Engineer: A binder for this site has to cover exposed strands where small residues, aromatic rings and polar groups lie side by side, burying hydrophobic surface without leaving polar atoms unpaired. The target is an alkaline proteinase inhibitor/outer membrane lipoprotein Omp19 domain-containing protein from Hyphomicrobiales.

The target sequence is: MTRQFFAAALISIGLCACAAPSPSGEPRAMFSLPVTGQFGSVPAAGQATAYSDGVGKFWVQTPGGARCSGEYQVRDPSPALVVPGKCTNGKSGQIVITRTANLMSGSAIVRLSDGTRGQFVFGDLTYGQTFGAGGSAQVR

The starting minibinder, 67 residues long, is: NSSRRIMTQEDLILISKIIKFLRKEQDRLGYTDEFIRRIAIEFAKEQLDLNEDDAEFKVDVALEALQ

Backbone model:
Amino acid sequence: MTRQFFAAALISIGLCACAAPSPSGEPRAMFSLPVTGQFGSVPAAGQATAYSDGVGKFWVQTPGGARCSGEYQVRDPSPALVVPGKCTNGKSGQIVITRTANLMSGSAIVRLSDGTRGQFVFGDLTYGQTFGAGGSAQVR
Amino acid sequence: NSSRRIMTQEDLILISKIIKFLRKEQDRLGYTDEFIRRIAIEFAKEQLDLNEDDAEFKVDVALEALQ
């Protein structure tokens, strides 16, 4: 009933399951985290979900209803991930995701095809701590 | 076996965490209460596999509990 209760932070699949089998059956959501931020000055928020097949999926939505989404590899050990994103309003972009060592927190910088920049956080990070005045985090 | 909308403790905890997380950013990012409610509903729909009406009910219960 409450599969969302499984702590996908365990990412145990990535450690011992190089042959992680999800050959059949639908991948299961292991955990979800809220995502907060903005595109330029336009607020946006949503979620990032880690799935049992090792795929992470995220979306953010604006008050006007535009939704932007993308996918990433949850088990990728890189400190920064560069993935594509696309939006229901036809825009696309590049997303750079930076995660903390436990992979349960992080930030993202988005550059959309129209030049719009997005900045987002998830987990234990706050927007102010990451992108706040005089203390803005930098995407590498 | 009731098909009524039942707010389990697990659901309340999850939805409350989402709302609290959004509220922490409310002043800095300009989130309205209406926007926070909408995002929490969308989150609940996907995380708890709920339709719109059931997600609205659970989110509104959680919002009331956080008053």

Analyst: Two binder helices and their connecting loop face the target. All structures and outcomes here come from computed models of the complex, and none is measured.

Engineer: What does E25K do in the binder's first helix?

Analyst: It is predicted to impair binding. Glu25 rests against target Thr36, Thr126 and Tyr127 and hydrogen bonds to the Tyr127 backbone. Lysine keeps only Thr36, and binder Arg28 and Leu29 also lose contacts. A likely cause is that lysine's charged amine cannot accept a hydrogen bond. The starting design remains the current lead.

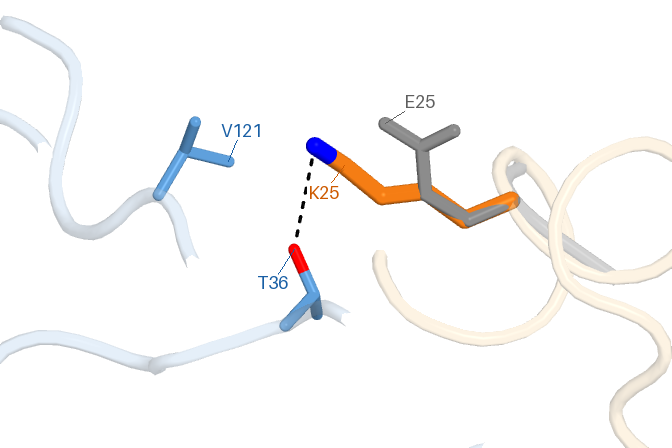
E25K near target Thr36 and Val121, with the old binder overlaid on the new pose, the old side chain gray, the new one orange and target residues blue. The close-ups each come from a single predicted structure, whose polar contacts are dashed; the description keeps to bonds found in a majority of the models.

Engineer: How about F35L/L48S in the second helix?

Analyst: The pair is computed to be highly unfavorable, and no reliable binding arrangement emerges. Phe35 spans target Pro43 to Ala45 and Gln61 to Pro63, which may be too broad a patch for leucine. Leu48 has no consistent target contact, but serine could disturb its helix, so either mutation may be responsible.

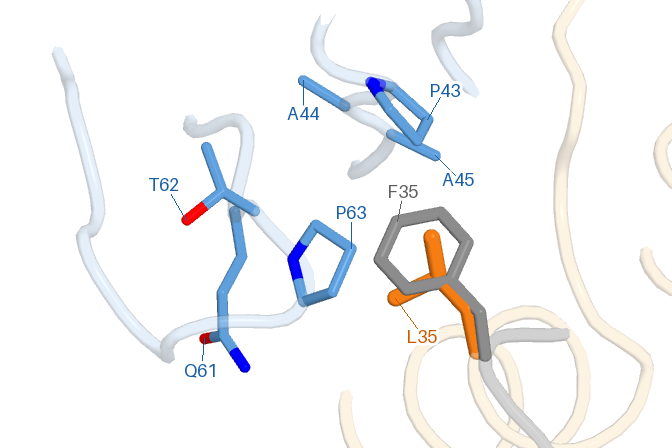
F35L, overlaid on the earlier pose, near target Pro43, Ala45, Gln61 and Pro63.

Engineer: And L29Q, in the first helix?

Analyst: Predicted binding is much weaker. Leu29 nestles among target Thr36, Gly37, Gln38 and Tyr127. The variant cannot be placed with confidence, so its contacts are unknown, but burying a polar amide there is plausibly costly.

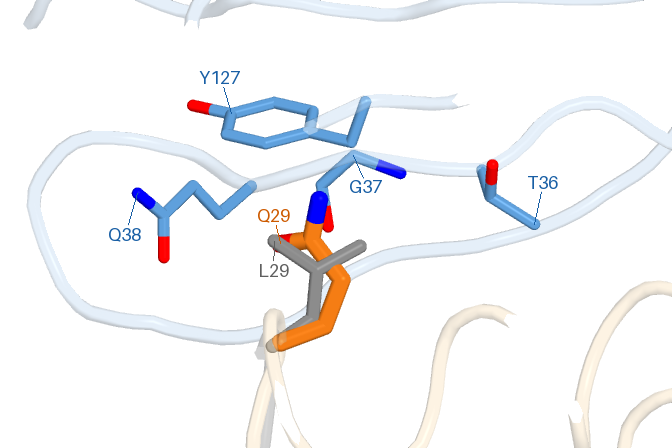
L29Q, overlaid on the earlier pose, with target Thr36, Gly37, Gln38 and Tyr127.

Engineer: What about E25Y/F43N, one mutation in each helix?

Analyst: The calculation strongly disfavors it and finds no dependable docking position. The pair removes both the carboxylate that bonds to target Tyr127 and the ring that covers target Ser32, Leu33, Pro34 and Gln47. Their effects cannot be separated here.

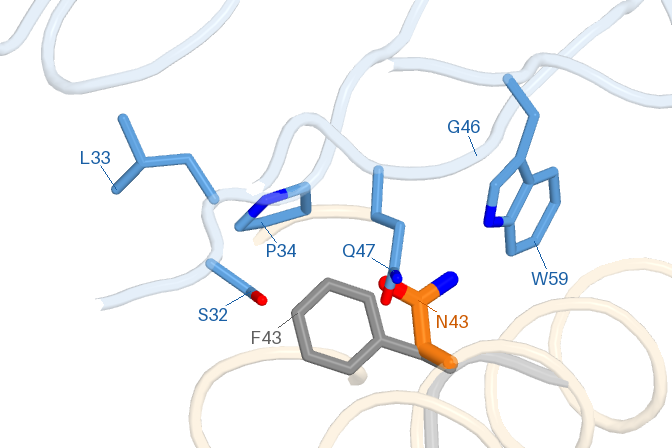
F43N, overlaid on the earlier pose, near target Ser32, Pro34, Gln47 and Trp59.

Engineer: How does R28E/F43Q fare?

Analyst: It is predicted to stabilize the complex and becomes the current lead. In the first helix, Glu28 touches target Tyr127 and Gly128 as arginine does. Gln43 leaves target Ser32 to Pro34, keeps target Gln47, reaches Trp59 and hydrogen bonds to the Gly46 backbone. Meanwhile, binder Glu46 loses its salt bridge to target Arg67 and its packing against Trp59, and binder Gln47 loses its bond to target Ser32. The new backbone bond may outweigh those losses, but neither mutation can be credited alone.

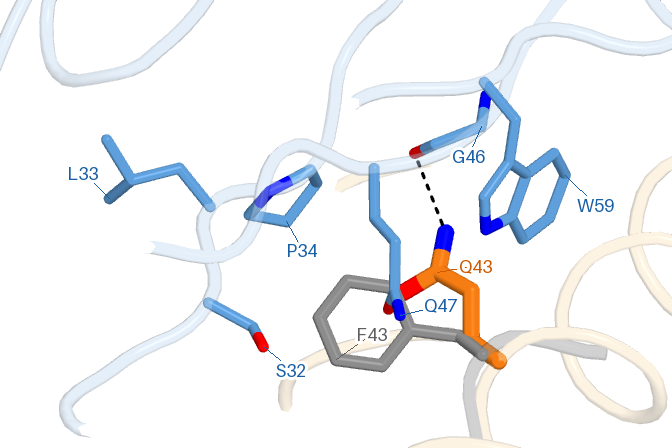
F43Q with target Ser32, Pro34, Gly46, Gln47 and Trp59.

Engineer: From that lead, what does E28S/L29Q do?

Analyst: It is predicted to destabilize the complex greatly. Ser28 loses glutamate's hold on target Tyr127 and Gly128, while Gln29 retains target Gly37 and Tyr127 but loses Thr36 and Gln38. Given the result for L29Q alone, losing leucine probably explains much of this.

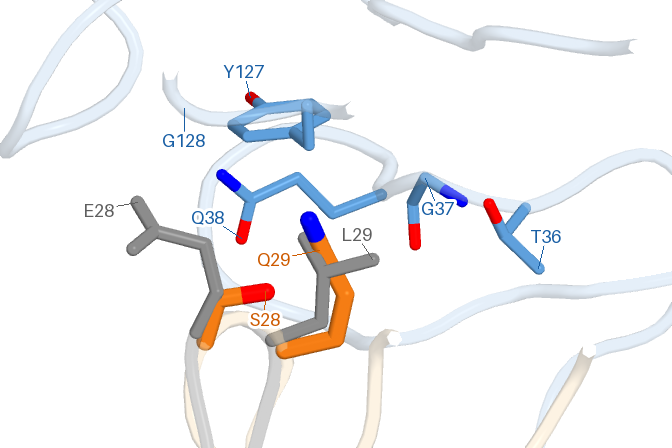
E28S/L29Q with target Thr36, Gly37, Gln38, Tyr127 and Gly128.

Engineer: What about E25Y by itself?

Analyst: It is computed to be unfavorable. Tyrosine lies against target Thr36 and Tyr127 but lacks glutamate's Thr126 contact and its bond to the Tyr127 backbone. Binder Glu28 gains a bond to the target Gly128 backbone, apparently too little to compensate.

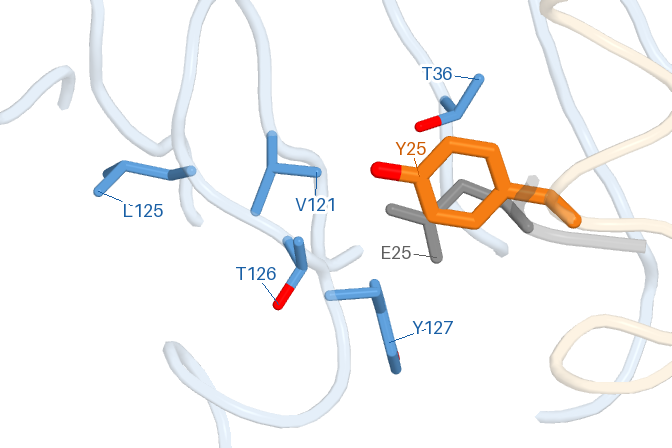
E25Y beside target Thr36, Thr126 and Tyr127.

Engineer: And F21H, earlier in that helix?

Analyst: Predicted binding is stronger, so His21 joins the current lead. Phenylalanine touches target Pro34 and Thr36, whereas histidine touches only Pro34, and binder Glu25 gains a hydrogen bond to Thr36. The smaller, more polar ring may leave that threonine's hydroxyl freer to pair with glutamate.

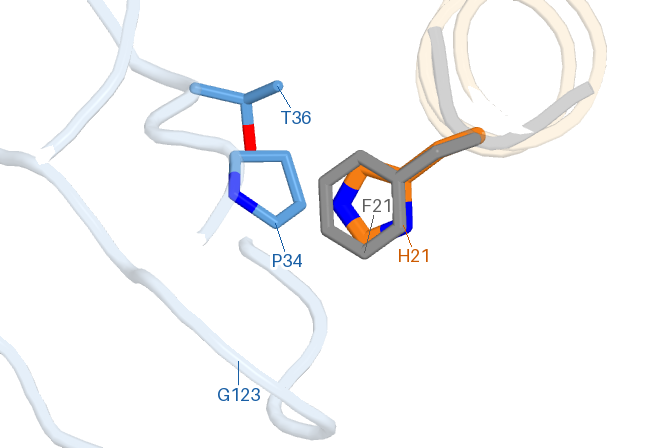
F21H with target Pro34, Thr36 and Gly123.

Engineer: What happens with E25Y/E46H?

Analyst: This variant is disfavored by the calculation. Tyr25 keeps a bond to the target Tyr127 backbone but loses the Thr36 hydrogen bond and the Thr126 contact. In the second helix, Glu46 bonds to target Gln47 and Trp59, while histidine instead leans on target Gln47 and Thr49 and bonds to Tyr51. Either exchange could carry the cost.

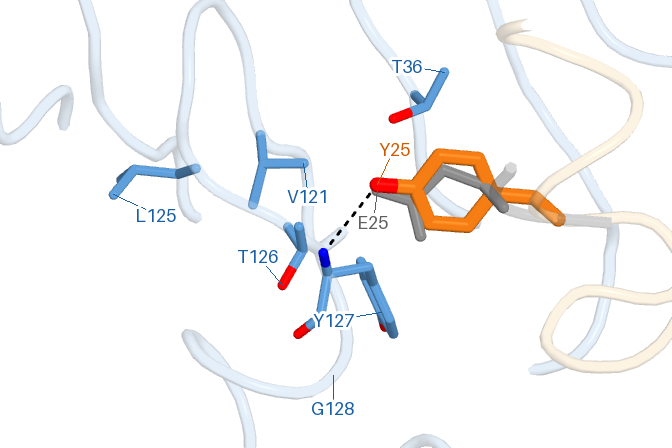
E25Y with target Thr36, Thr126, Tyr127 and Gly128.

Engineer: What does Y31F do in the binder's loop?

Analyst: It is predicted to improve binding and is carried forward. Tyr31 contacts target Thr36, Pro43, Ala44 and Ala45 and bonds to the backbones of Gly37 and Ala44. Phenylalanine keeps only the Thr36 and Pro43 contacts, so the contacts do not explain the gain. Possibly the hydroxyl's bonds do not repay the cost of removing it from water.

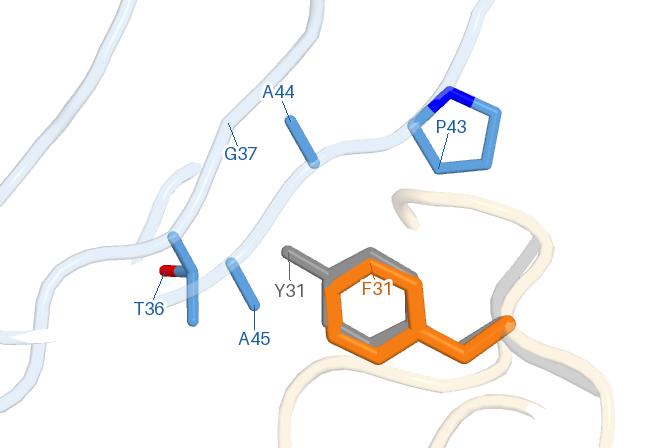
Y31F among target Thr36, Gly37, Pro43, Ala44 and Ala45.

Engineer: With Phe31 in place, how does E25Y fare?

Analyst: Predicted binding is weaker than for the current lead. The ring touches target Thr36 and Tyr127, but glutamate's hydrogen bonds to both disappear, along with its Thr126 contact. Gains elsewhere, including binder Phe31 against target Ala45 and binder Ile39 against target Gln61, seem insufficient to offset that.

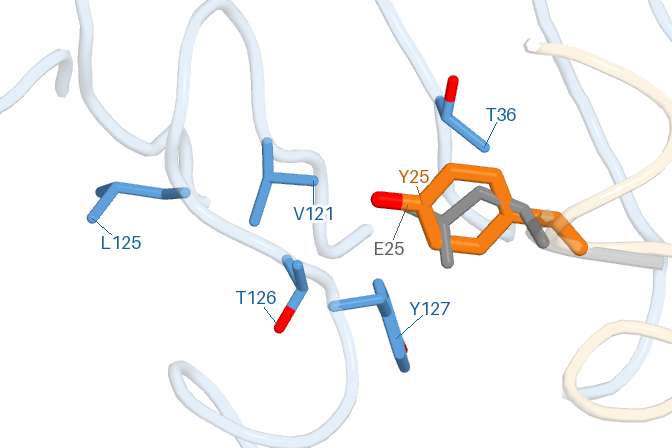
E25Y near target Thr36, Leu125, Thr126 and Tyr127.

Engineer: How about L22F/E28D, both in the first helix?

Analyst: Together they are predicted to impair binding severely. Leu22 only grazes target Thr36 and Ala45, while phenylalanine presses against both and Pro34. Asp28, shorter than glutamate, loses target Tyr127 and scarcely reaches Gly128. Crowding at binder position 22, lost reach at 28, or both could be responsible.

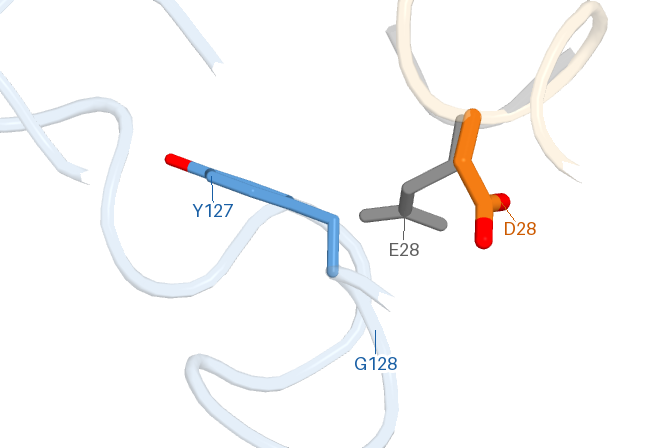
E28D beside target Tyr127 and Gly128.

Engineer: What is the result for E25L?

Analyst: It is computed to be very unfavorable. Leucine keeps contact with target Thr36 but loses Thr126, Tyr127 and both of glutamate's hydrogen bonds. Hydrophobic surface appears to be a poor substitute for polar pairing at this position.

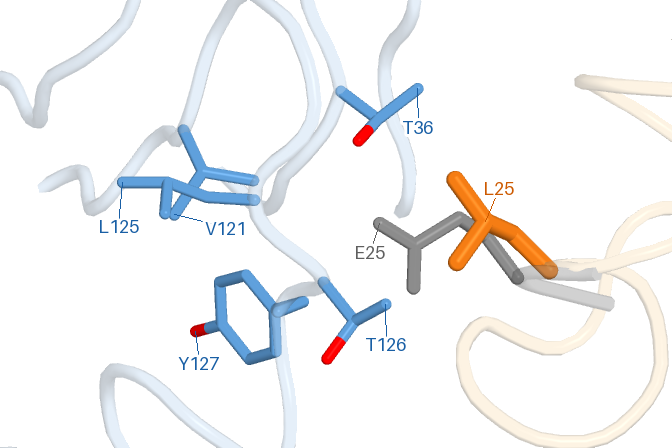
E25L with target Thr36, Val121, Thr126 and Tyr127.

Engineer: And E42V/E46S in the second helix?

Analyst: Predicted binding is far weaker. Val42 still touches target Trp59 but cannot form glutamate's salt bridge with target Arg67. Ser46 keeps the bond to target Gln47 and loses the one to Trp59. Both mutations remove charge and reach, and their shares of the penalty are unresolved.

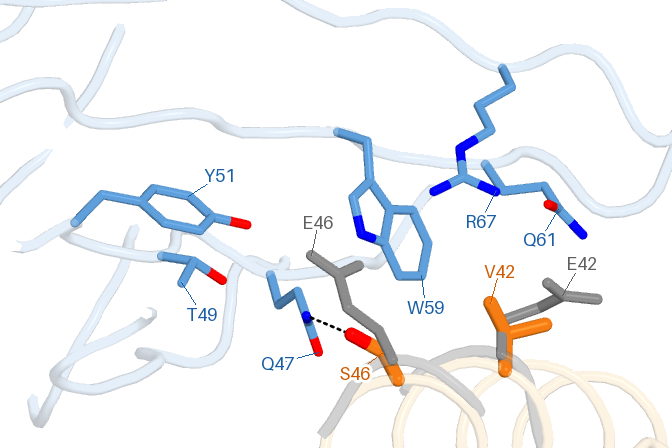
E42V/E46S with target Gln47, Trp59 and Arg67.

Engineer: What about Q47Y, on the same binder helix?

Analyst: It is heavily disfavored by the calculation. Binder Gln47 touches target Ser32 and hydrogen bonds to target Gln47, whereas tyrosine keeps only Ser32. Binder Glu46 also loses its bond to target Gln47, and binder Leu29 loses target Gln38. The bulky ring may disrupt a shared polar network.

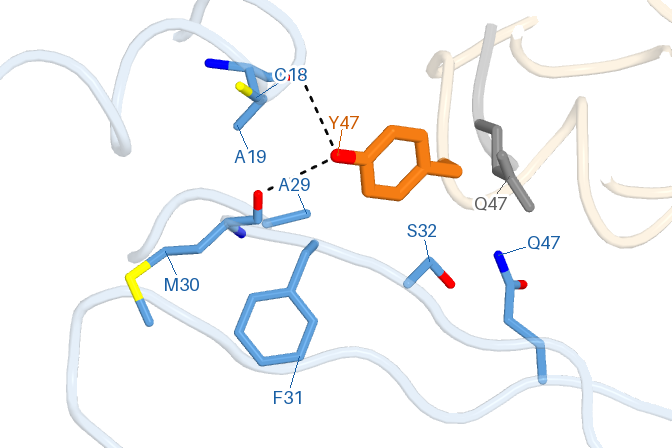
Binder Q47Y near target Met30, Phe31, Ser32 and Gln47.

Engineer: How does L29W turn out?

Analyst: It is predicted to destabilize the complex sharply, leaving no trustworthy bound model. The space leucine fills between target Thr36, Gly37, Gln38 and Tyr127 is probably too small for an indole. Together with L29Q, this suggests that both size and nonpolar character matter.

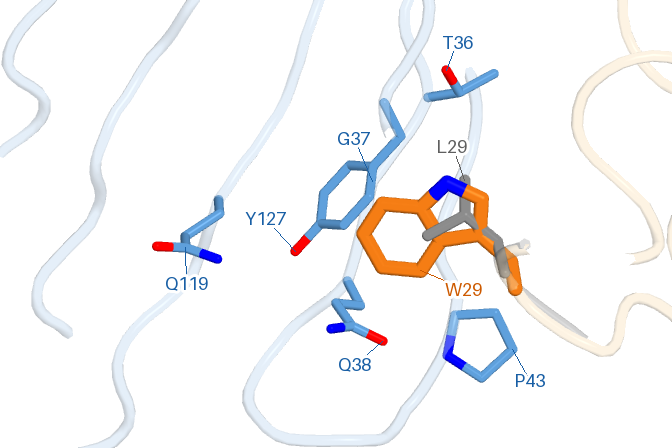
L29W, overlaid on the earlier pose, near target Thr36, Gly37, Gln38 and Tyr127.

Engineer: What does E46N do?

Analyst: The calculation disfavors it. Asparagine still bonds to target Gln47 but lacks glutamate's bond to target Trp59, and binder Gln47 loses its own bond to target Gln47. Histidine and serine also miss Trp59, suggesting that glutamate's length and carboxylate suit it to bridging both partners.

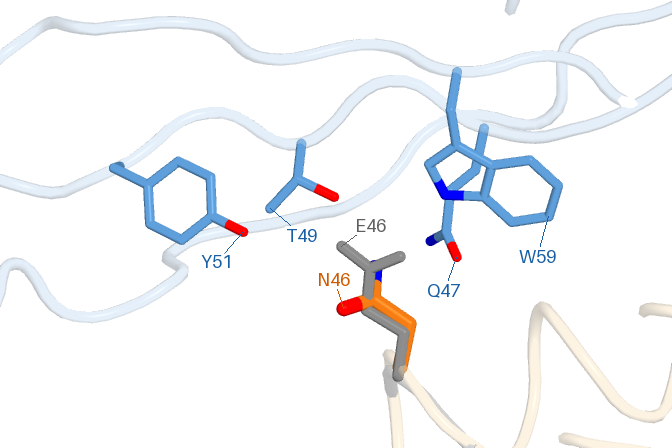
E46N with target Gln47, Thr49, Tyr51 and Trp59.

Engineer: And E25V/E42L?

Analyst: That pair is predicted to impair binding greatly. Val25 retains only its contact with target Thr36, without either hydrogen bond. Leu42 stays against target Trp59 but gives up the Arg67 salt bridge. Both lost carboxylates plausibly contribute, although E25L shows that a nonpolar replacement at 25 alone can bring a large predicted penalty.

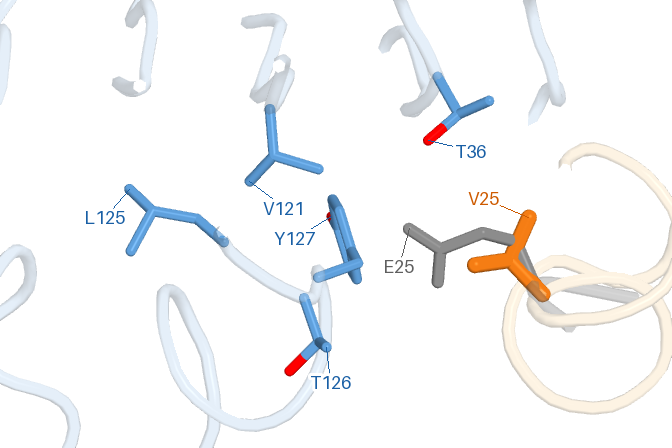
E25V near target Thr36, Thr126 and Tyr127.

Engineer: Which design comes out best overall?

Analyst: The one carrying F21H/R28E/Y31F/F43Q. Its predicted binding is far stronger than the starting design's, and its interface is modelled with confidence.

Its sequence is: NSSRRIMTQEDLILISKIIKHLRKEQDELGFTDEFIRRIAIEQAKEQLDLNEDDAEFKVDVALEALQ

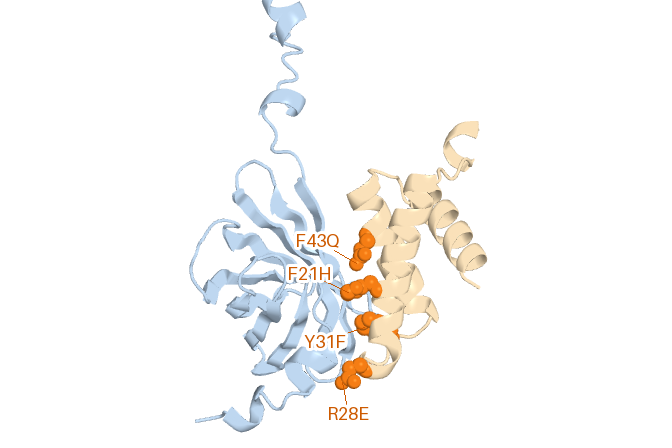
The whole final complex, with the target pale blue, the binder pale orange and the side chains changed by F21H/R28E/Y31F/F43Q as orange spheres.

Engineer: So what does this target want from a binder?

Analyst: The predictions favor a closely fitted hydrophobic center flanked by polar side chains long enough to reach their partners. In the center, binder Leu29 fits between target Thr36 to Gln38 and Tyr127, and phenylalanine is preferred to tyrosine at binder position 31. Binder Phe35 covers target Ala44, Ala45 and Gln61 to Pro63, though the evidence for needing its ring comes from a double mutation.

On the first helix, they favor Glu25 bonding to target Thr36 and the Tyr127 backbone, with binder His21 nearby. On the second, they favor Glu46 bridging target Gln47 and Trp59, and binder Gln47 pairing with target Gln47. Paired mutations give less direct support to binder Glu28 against target Tyr127 and Gly128, binder Glu42 opposite target Arg67, and binder Gln43 at the target Gly46 backbone.

The predictions argue against lysine, tyrosine or aliphatic residues at binder position 25, a polar or oversized residue at 29, shorter side chains at 46, and a bulky ring at 47. Less certainly, they also argue against shortening Glu28 or making Glu42 nonpolar.